The target is a DUF2282 domain-containing protein from Pseudomonadota, possibly just one domain of it: MKPKFAALILGTTFSMAHAGTPVYGVSKDLGEALEKSVSAVEKAAQAHGTCVSTYPSLDTCKEAKGYWQCTAIRANHKGSCANKPSDLDNVIKAAKGLSGPAAKLGL

Our starting binder is an antibody Fv: VH: EVQLVESGGGLVQPGGSLRLSCAASGFTFSNYEMNWVRQAPGKGLEWVSWIYPVVDFDYYADSVKGRFTISRDNAKNSLSLQMNSLRDEDTAVYYCARDDEPLKGGGMGVWGQGTTVTVSS VL: DIQMTQSPSSVSASVGDRVTITCRASQGISVKLAWYQQKPGKAPKFLIYAAWSLHSGVPSRFSGSGSGTDFTLTISSLQPEDFATYYCLQMHSIPLTFGGGTKVEIK

Predicted starting complex, target first:
């Protein structure tokens, strides 16, 4: 279970088969983890010369040890681009100040 | 063989600095959260610091916050602890430890042998 | 921060005795509690995760129980190699915190 456990936290890496590179935002605050993952993936895409393949959502966030990890995907190639979901900024605002394993219940 | 080996301990005066290292082998280091744990002579275990694998995110016990800095070099399979403004109460054996079983409640499953830091006038 | 209160601080026991050690958390931690064994001059050894699950290679005479705030480690029939100090660790949230330890020594 150990490699599977560690791989699940980091290993929710969206594999090479998805033609993208995972990017993470982490914080004790769920909204901040989401916000950081958006900022990080947009910066990584810009630096790589491609686009965001998958924006983060509540479903791409996992909790362990009182912190949240939210995952987004930078595209490895142009042509696999997603638009930022229109409600994402509102989700981030609503999630700020929520922490711990029950944070999603406050939404 | 999964292994952690600490080094860099020694004798240092109060107010001094010391850098500890932990060499990891036998596993994919960049997949694992890592910890420093210390134990003063004759005392219990004290968690010191923790670091996330791939992005800048770390946390410290209040007793060391602002004085100690945890870092890692995933290319070199190396964990480090920079200790500044050392005090007598920092005298301890320092262990590096790998987090295991996070989805099942977690625990530090792999430990090094420890390296001894003595802060003395 | 979550405080872990471990008791007793020491216990004198004979080979074959049943030994019970307790930990109390200052707030609910679900089952996110680990137990460790430490012998003098050695690193701690992982015994139990998730309050009651034995780590690989741990003898069945060790058992754990509890959830929420009150937890127990039991050694059903103490063996010579079980004379050591035992620590609980909460894995619920960073900062992680150990109990104060329980020294099990020869009567």
């Amino acid at each position: 279970m150990k490699p599977k456990f560690a791989a699940l936290i980091l290993g929710t890496t969206f594999s090479m088969a998805h033609a993208g590179t995972p990017v993470y935002g982490v914080s004790k605050d769920l909204g901040e983890a989401l916000e950081k993952s958006v900022s990080a993936v947009e910066k990584a895409a810009q630096a790589h010369g491609t686009c965001v393949s998958t924006y983060p959502s509540l479903d791409t966030c996992k909790e362990a040890k009182g912190y949240w990890q939210c995952t987004a995907i930078r595209a490895n190639h142009k042509g696999s681009c997603a638009n930022k979901p229109s409600d994402l900024d509102n989700v981030i605002k609503a999630a700020k100040g929520l922490s711990g394993p029950a944070a999603k219940l406050g939404l | 063989e999964v292994q952690l080996v600490e080094s860099g301990g020694g004798l240092v005066q109060p107010g001094g600095s010391l850098r500890l290292s932990c060499a990891a082998s036998g596993f994919t280091f960049s997949n694992y959260e890592m910890n420093w744990v210390r134990q003063a002579p004759g005392k219990g275990l004290e968690w010191v610091s923790w670091i996330y694998p791939v992005v800048d995110f770390d946390y410290y016990a209040d007793s060391v916050k602002g004085r100690f800095t945890i870092s890692r070099d995933n290319a070199k399979n190396s964990l480090s602890l920079q200790m500044n403004s050392l005090r007598d109460e920092d005298t301890a054996v320092y262990y590096c430890a790998r987090d295991d079983e996070p989805l099942k409640g977690g625990g530090m499953g792999v430990w090094g042998q420890g390296t001894t830091v003595t802060v003395s006038s | 921060d979550i405080q872990m209160t471990q008791s007793p601080s020491s216990v004198s026991a004979s080979v074959g005795d049943r030994v019970t050690i307790t930990c109390r958390a200052s707030q609910g931690i679900s089952v996110k509690l680990a137990w460790y064994q430490q012998k003098p001059g050695k690193a701690p050894k992982f015994l139990i995760y998730a309050a009651w699950s034995l780590h690989s290679g741990v003898p069945s005479r060790f058992s754990g129980s509890g959830s929420g705030t009150d937890f127990t480690l039991t050694i059903s029939s103490l063996q010579p190699e079980d004379f050591a100090t035992y620590y609980c660790l909460q894995m619920h949230s960073i900062p992680l915190t150990f109990g104060g330890g329980t020294k099990v020594e020869i009567k």

Binder residues are labelled heavy or light, and numbering runs sequentially along each chain. Every structure and outcome here is computed, with nothing measured at the bench.

The site centres on target Lys65, in a loop, and the neighbouring strand residues Val26, Tyr67 and Gln69. Heavy Glu33 and Asp99 form salt bridges with the lysine, heavy CDR2 covers the strands, and light CDR3 hydrogen-bonds to the loop's backbone. We compare each mutant with the best design so far, the incumbent.

We begin with heavy Tyr52Ser + Leu103Val, which ranks far lower than the start. The tyrosine lies against target Val26, Tyr67 and Gln69 and hydrogen-bonds to the glutamine, while the leucine meets target Phe5. Smaller side chains plausibly surrender that packing, but the mutant has no reliable pose to inspect.

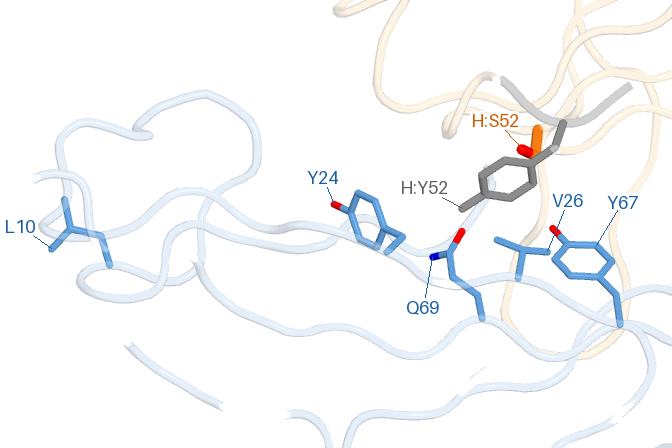
Heavy Tyr52Ser, old side chain gray and new orange, with target Val26, Tyr67 and Gln69 in blue. Here and below, any dashes link polar atoms that lie close in one sampled model; the text goes by what most predictions agree on, which may be fewer bonds.

Heavy Phe57Met is expected to be a weaker binder. The original ring rests on target Val26, Ser27 and Tyr67. A flexible methionine may cover that surface less well, though its placement is uncertain.

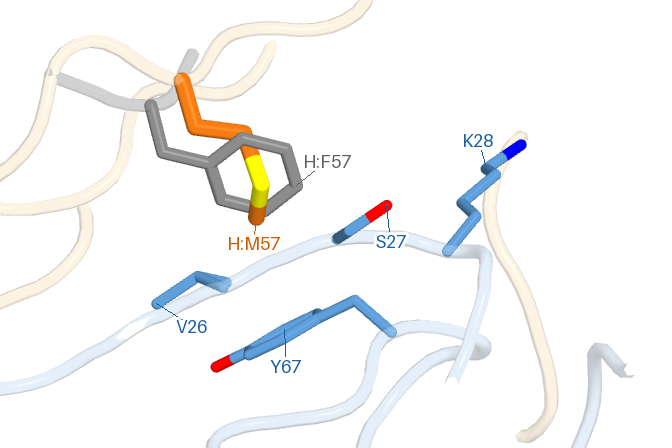
Heavy Phe57Met with target Val26, Ser27 and Tyr67.

With heavy Pro102Ile, predicted binding is essentially unchanged, and we keep proline. This CDR3 position grazes target Ala6 before, and Ala64 and Lys65 afterwards. The pose moves and heavy Trp50 leaves target Lys65, apparently at little net cost.

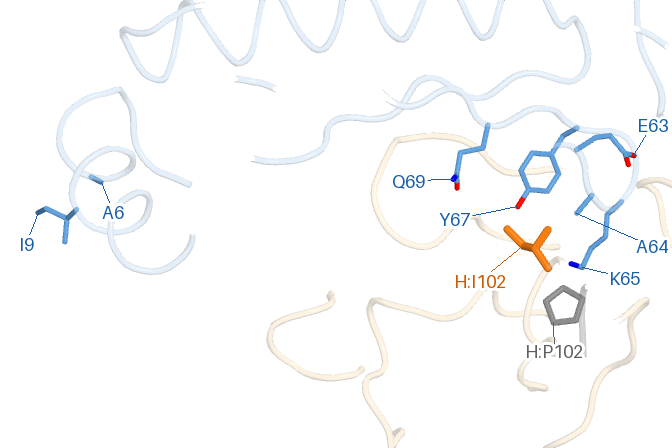
Heavy Pro102Ile with target Ala6, Ala64 and Lys65.

Heavy Phe57Ile + light Ser93Asn is far inferior by the score. No dependable pose emerges. The serine only brushes target Lys65 and Gly66, so suspicion falls on losing the ring again, although the asparagine could contribute.

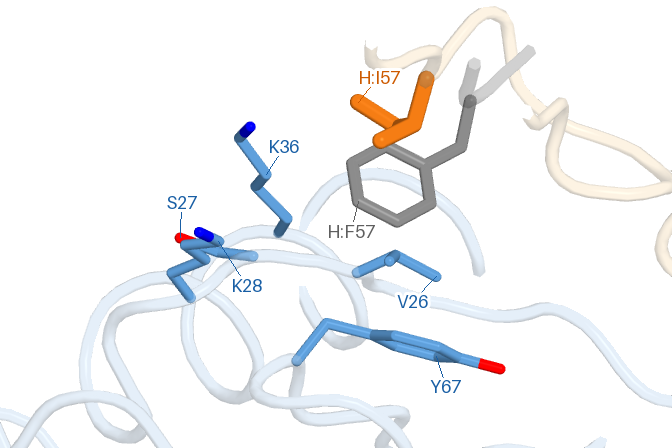
Heavy Phe57Ile with target Val26, Ser27 and Tyr67.

Next, heavy Asn31Leu + Tyr59Arg ranks lower. In CDR1, leucine replaces faint contacts with packing against target Phe5. The tyrosine lies along target Lys28, whereas arginine turns to target Tyr67, packing and hydrogen-bonding there. In the shifted pose, heavy Glu33 and Tyr52 lose their hold on that ring, which may outweigh the gains.

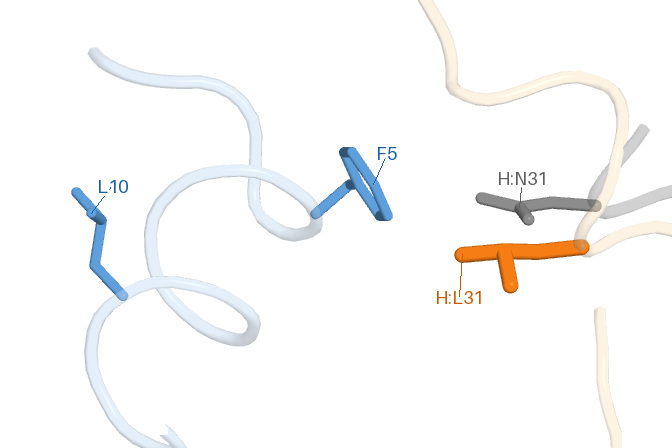
Heavy Asn31Leu with target Phe5 and Leu10.

For heavy Asp100Tyr + heavy Leu103Ile + light Met91Gly, predicted binding is reduced. Heavy position 100 finds no lasting partner either way, and heavy 103 loses target Phe5. Glycine gives up the methionine's packing on target Lys65, and heavy Trp50 also leaves that lysine as the pose changes. Lost packing is a plausible cause, but we cannot apportion it.

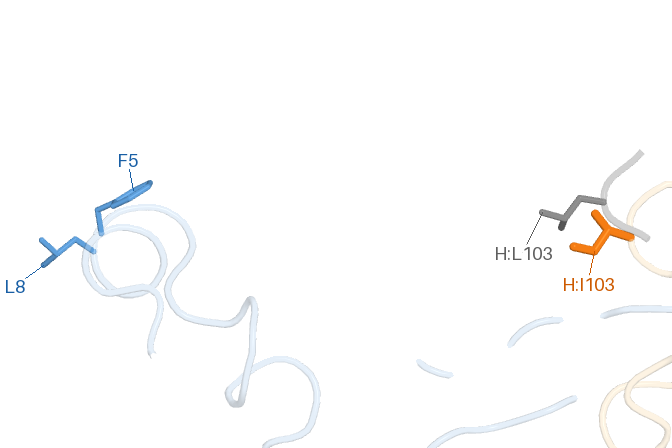
Heavy Leu103Ile with target Phe5 and Leu8.

Light Met91Glu + His92Tyr is expected to be a stronger binder, and it replaces the start as incumbent. Tyrosine keeps the histidine's backbone hydrogen bond to target Gly66 and its packing on target Pro101. Glutamate only skims target Lys65, where methionine packed.

A larger ring may suit the proline, and a negative charge may suit the nearby lysine. Yet the contacts do not really explain the gain: the pose shifts, heavy Glu33 and Trp50 lose some packing, and light Lys32 loses its salt bridge to target Glu63.

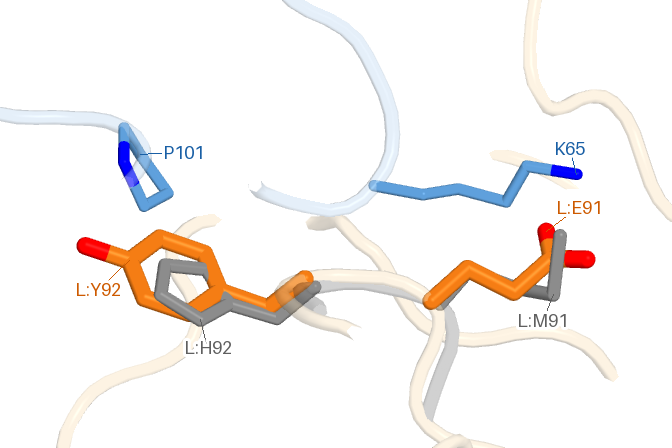
Light Met91Glu + His92Tyr with target Lys65 and Pro101.

On this background, heavy Phe57Tyr + Tyr59Thr ranks far lower. Heavy 57 keeps its packing and adds a hydrogen bond to the backbone of target Lys28, but the short threonine no longer lies against that lysine. Either the lost contact or the cost of accommodating a hydroxyl could be responsible.

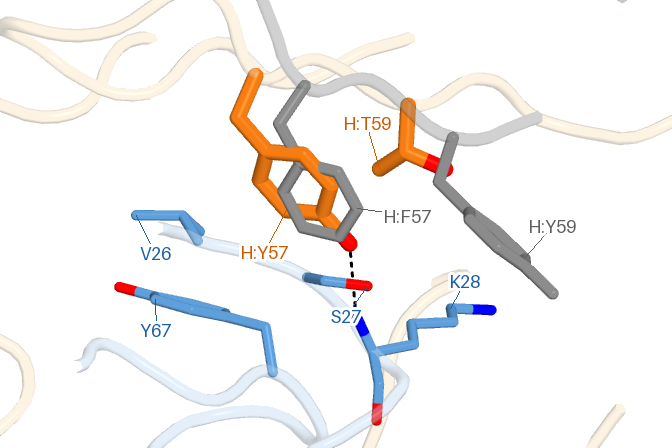
Heavy Phe57Tyr + Tyr59Thr with target Val26, Lys28 and Tyr67.

Light Tyr92Phe leaves predicted binding about the same, so tyrosine stays. The backbone bond to target Gly66 and the packing on target Pro101 survive, and heavy CDR2 picks up contacts with target Tyr24 and Gln69. The hydroxyl appears dispensable.

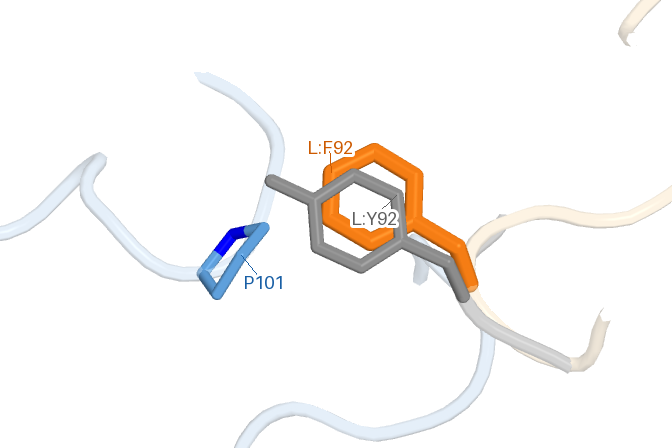
Light Tyr92Phe with target Pro101.

Heavy Tyr52Leu + Val55Trp is inferior by the score. Leucine still touches target Val26 and Tyr67 but cannot make the tyrosine's hydrogen bond to target Gln69. Tryptophan keeps the valine's contact with target Val26 and reaches target Tyr24, while the binder shifts and light Leu96 leaves target Lys65. The missing bond, the added bulk or both may matter.

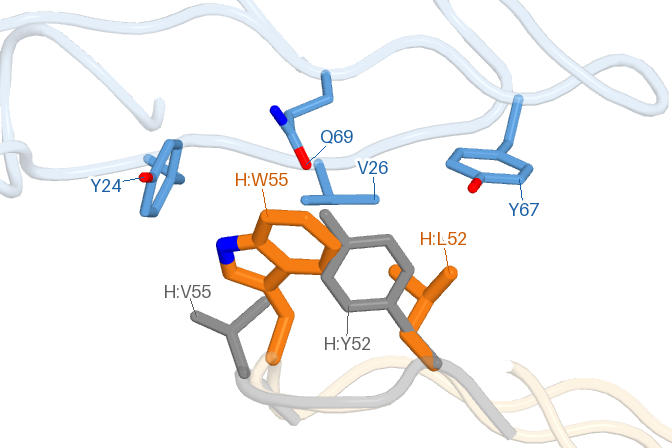
Heavy Tyr52Leu + Val55Trp, the old binder overlaid on the new pose, with target Tyr24, Val26, Tyr67 and Gln69.

With heavy Tyr52His + light Val31Asn + light Ser93Thr, predicted binding is improved, and all three substitutions enter the incumbent. Histidine preserves the packing on target Val26 and Tyr67 and the bond to target Gln69, and heavy Val55 now reaches target Tyr24. Light 31 has no stable contact, and light 93 remains marginal. A compact polar ring may fit these strands better, but it is never tested alone.

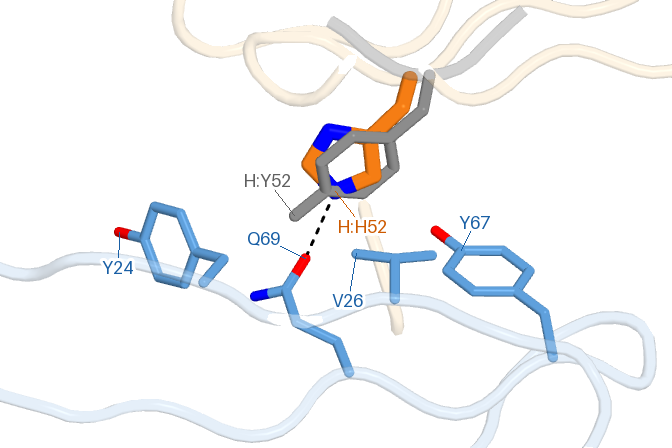
Heavy Tyr52His with target Tyr24, Val26, Tyr67 and Gln69.

Heavy Asp100Tyr, now by itself, ranks higher and is carried forward. Where aspartate has no consistent partner, tyrosine lies against target Lys65 and hydrogen-bonds to it. Heavy Leu103 also gains target Lys62. An aromatic face suits lysine's long hydrocarbon stem, which probably helps. Recall that this substitution makes no such contact in the earlier triple mutant, so its surroundings seem to matter.

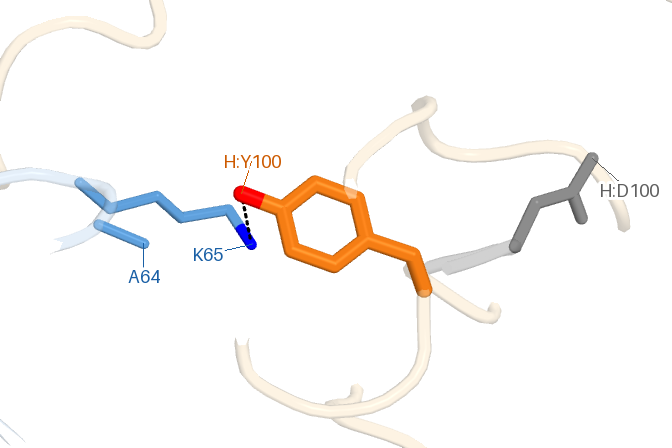
Heavy Asp100Tyr, the old binder overlaid on the new pose, with target Ala64 and Lys65.

Light Leu96Gln ranks about level, and the incumbent stands. Glutamine packs against target Lys65 as leucine does. Heavy Tyr100 loses its hydrogen bond to that lysine, hinting that its packing matters more than the bond.

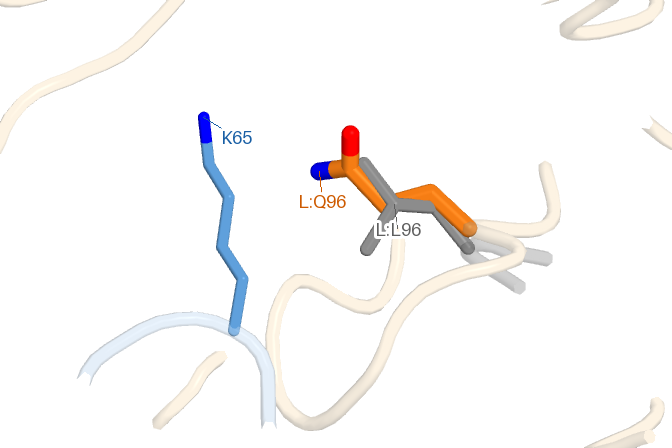
Light Leu96Gln with target Lys65.

Heavy Ser30Phe + Phe57Tyr + Asp99Glu is expected to be a much weaker binder. Heavy 30 stays out of steady contact, and heavy Tyr57 again bonds to the backbone of target Lys28. Glutamate retains the salt bridge to target Lys65, but the pose moves, heavy Tyr100 loses that lysine, and heavy Leu103 trades target Lys62 for Tyr67. The longer acid may disturb the arrangement, although Phe57Tyr now features in two large losses.

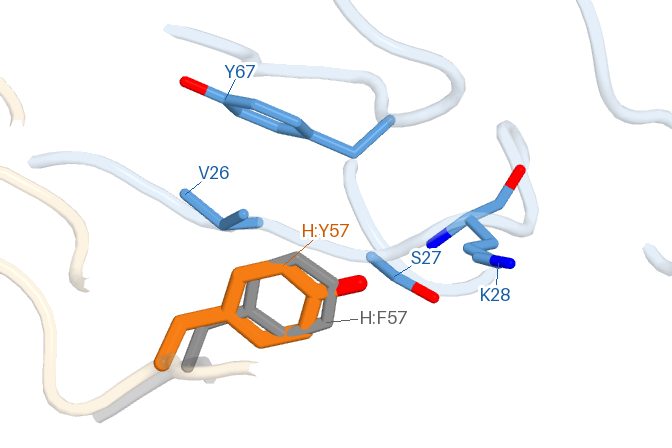
Heavy Phe57Tyr with target Val26, Ser27, Lys28 and Tyr67.

Heavy His52Phe + light Tyr92Leu + light Ile94Pro is far inferior by the score. Phenylalanine loses the bond to target Gln69 and the packing on target Tyr67, while leucine preserves the contacts of light 92. Proline, lacking an amide hydrogen, forfeits the isoleucine's backbone bonds to target Lys28 and Lys65, along with its packing. Heavy Tyr100 and light Leu96 also lose interactions with target Lys65. The missing hydrogen bonds are a likely explanation.

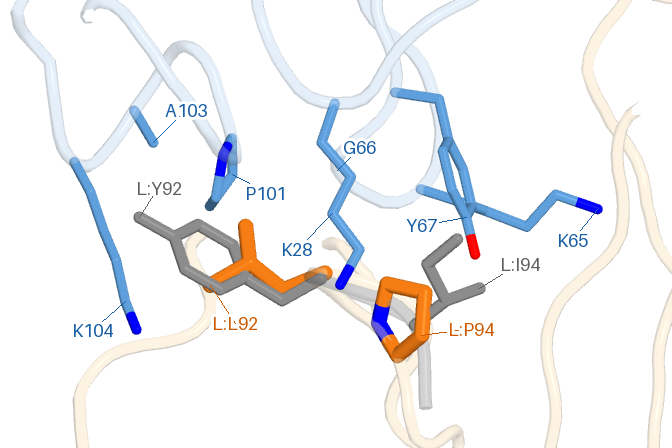
Light Tyr92Leu + Ile94Pro with target Lys28, Lys65, Gly66 and Pro101.

For heavy Ser30Gly + Ile51Val + Asp99Thr, predicted binding is sharply reduced. Heavy 30 and 51 have no regular target partners before or after. Neutral threonine cannot keep the salt bridge to target Lys65, and heavy Tyr100 lets go of the lysine as the pose shifts. The lost charge is the leading suspect, though it is not isolated.

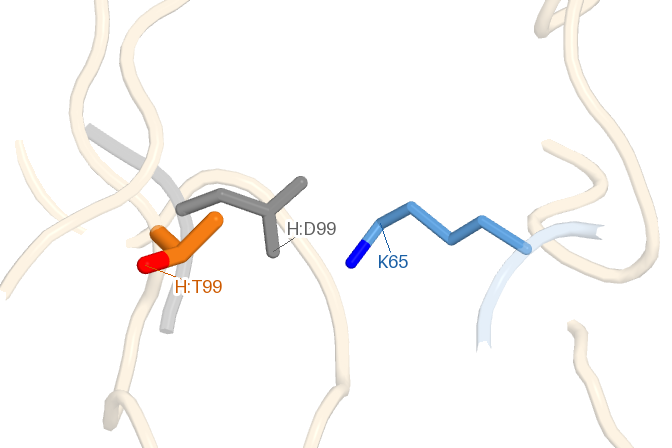
Heavy Asp99Thr with target Lys65.

The best design overall therefore carries heavy Tyr52His + Asp100Tyr and light Val31Asn + Met91Glu + His92Tyr + Ser93Thr. It ranks far higher than the start, and its interface is confidently predicted.

Here is its sequence: VH: EVQLVESGGGLVQPGGSLRLSCAASGFTFSNYEMNWVRQAPGKGLEWVSWIHPVVDFDYYADSVKGRFTISRDNAKNSLSLQMNSLRDEDTAVYYCARDYEPLKGGGMGVWGQGTTVTVSS VL: DIQMTQSPSSVSASVGDRVTITCRASQGISNKLAWYQQKPGKAPKFLIYAAWSLHSGVPSRFSGSGSGTDFTLTISSLQPEDFATYYCLQEYTIPLTFGGGTKVEIK

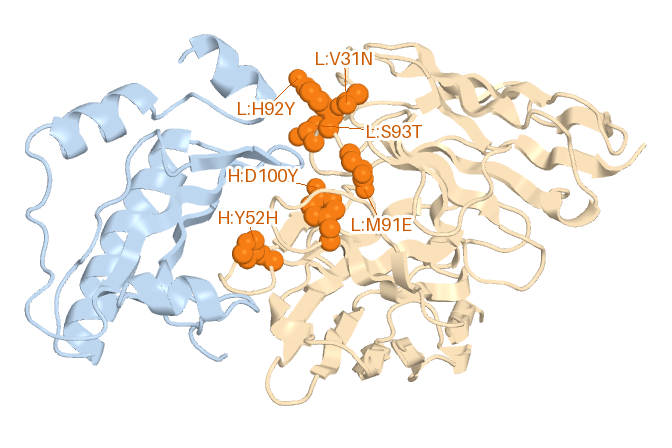
The final complex, target pale blue and binder pale orange, with side chains that differ from the start as orange spheres.

So what does this target want? The predictions favor surrounding target Lys65 with both charge and packing: acids at heavy 33 and 99, tyrosine at heavy 100, and leucine or glutamine at light 96. Over target Val26 and Tyr67, they favor phenylalanine at heavy 57 and a ring at heavy 52 that can hydrogen-bond to target Gln69, with heavy Val55 alongside and heavy Tyr59 against target Lys28. In light CDR3, they favor tyrosine or phenylalanine at 92 against target Pro101, paired with glutamate at 91, and intact backbone bonds from 92 and 94.

They argue against removing the ring at heavy 57. With less certainty, because these substitutions come in groups, they also disfavor a hydroxyl there, losing the polar ring at heavy 52, bulk at heavy 55, replacing heavy Tyr59 or Asp99, and proline at light 94.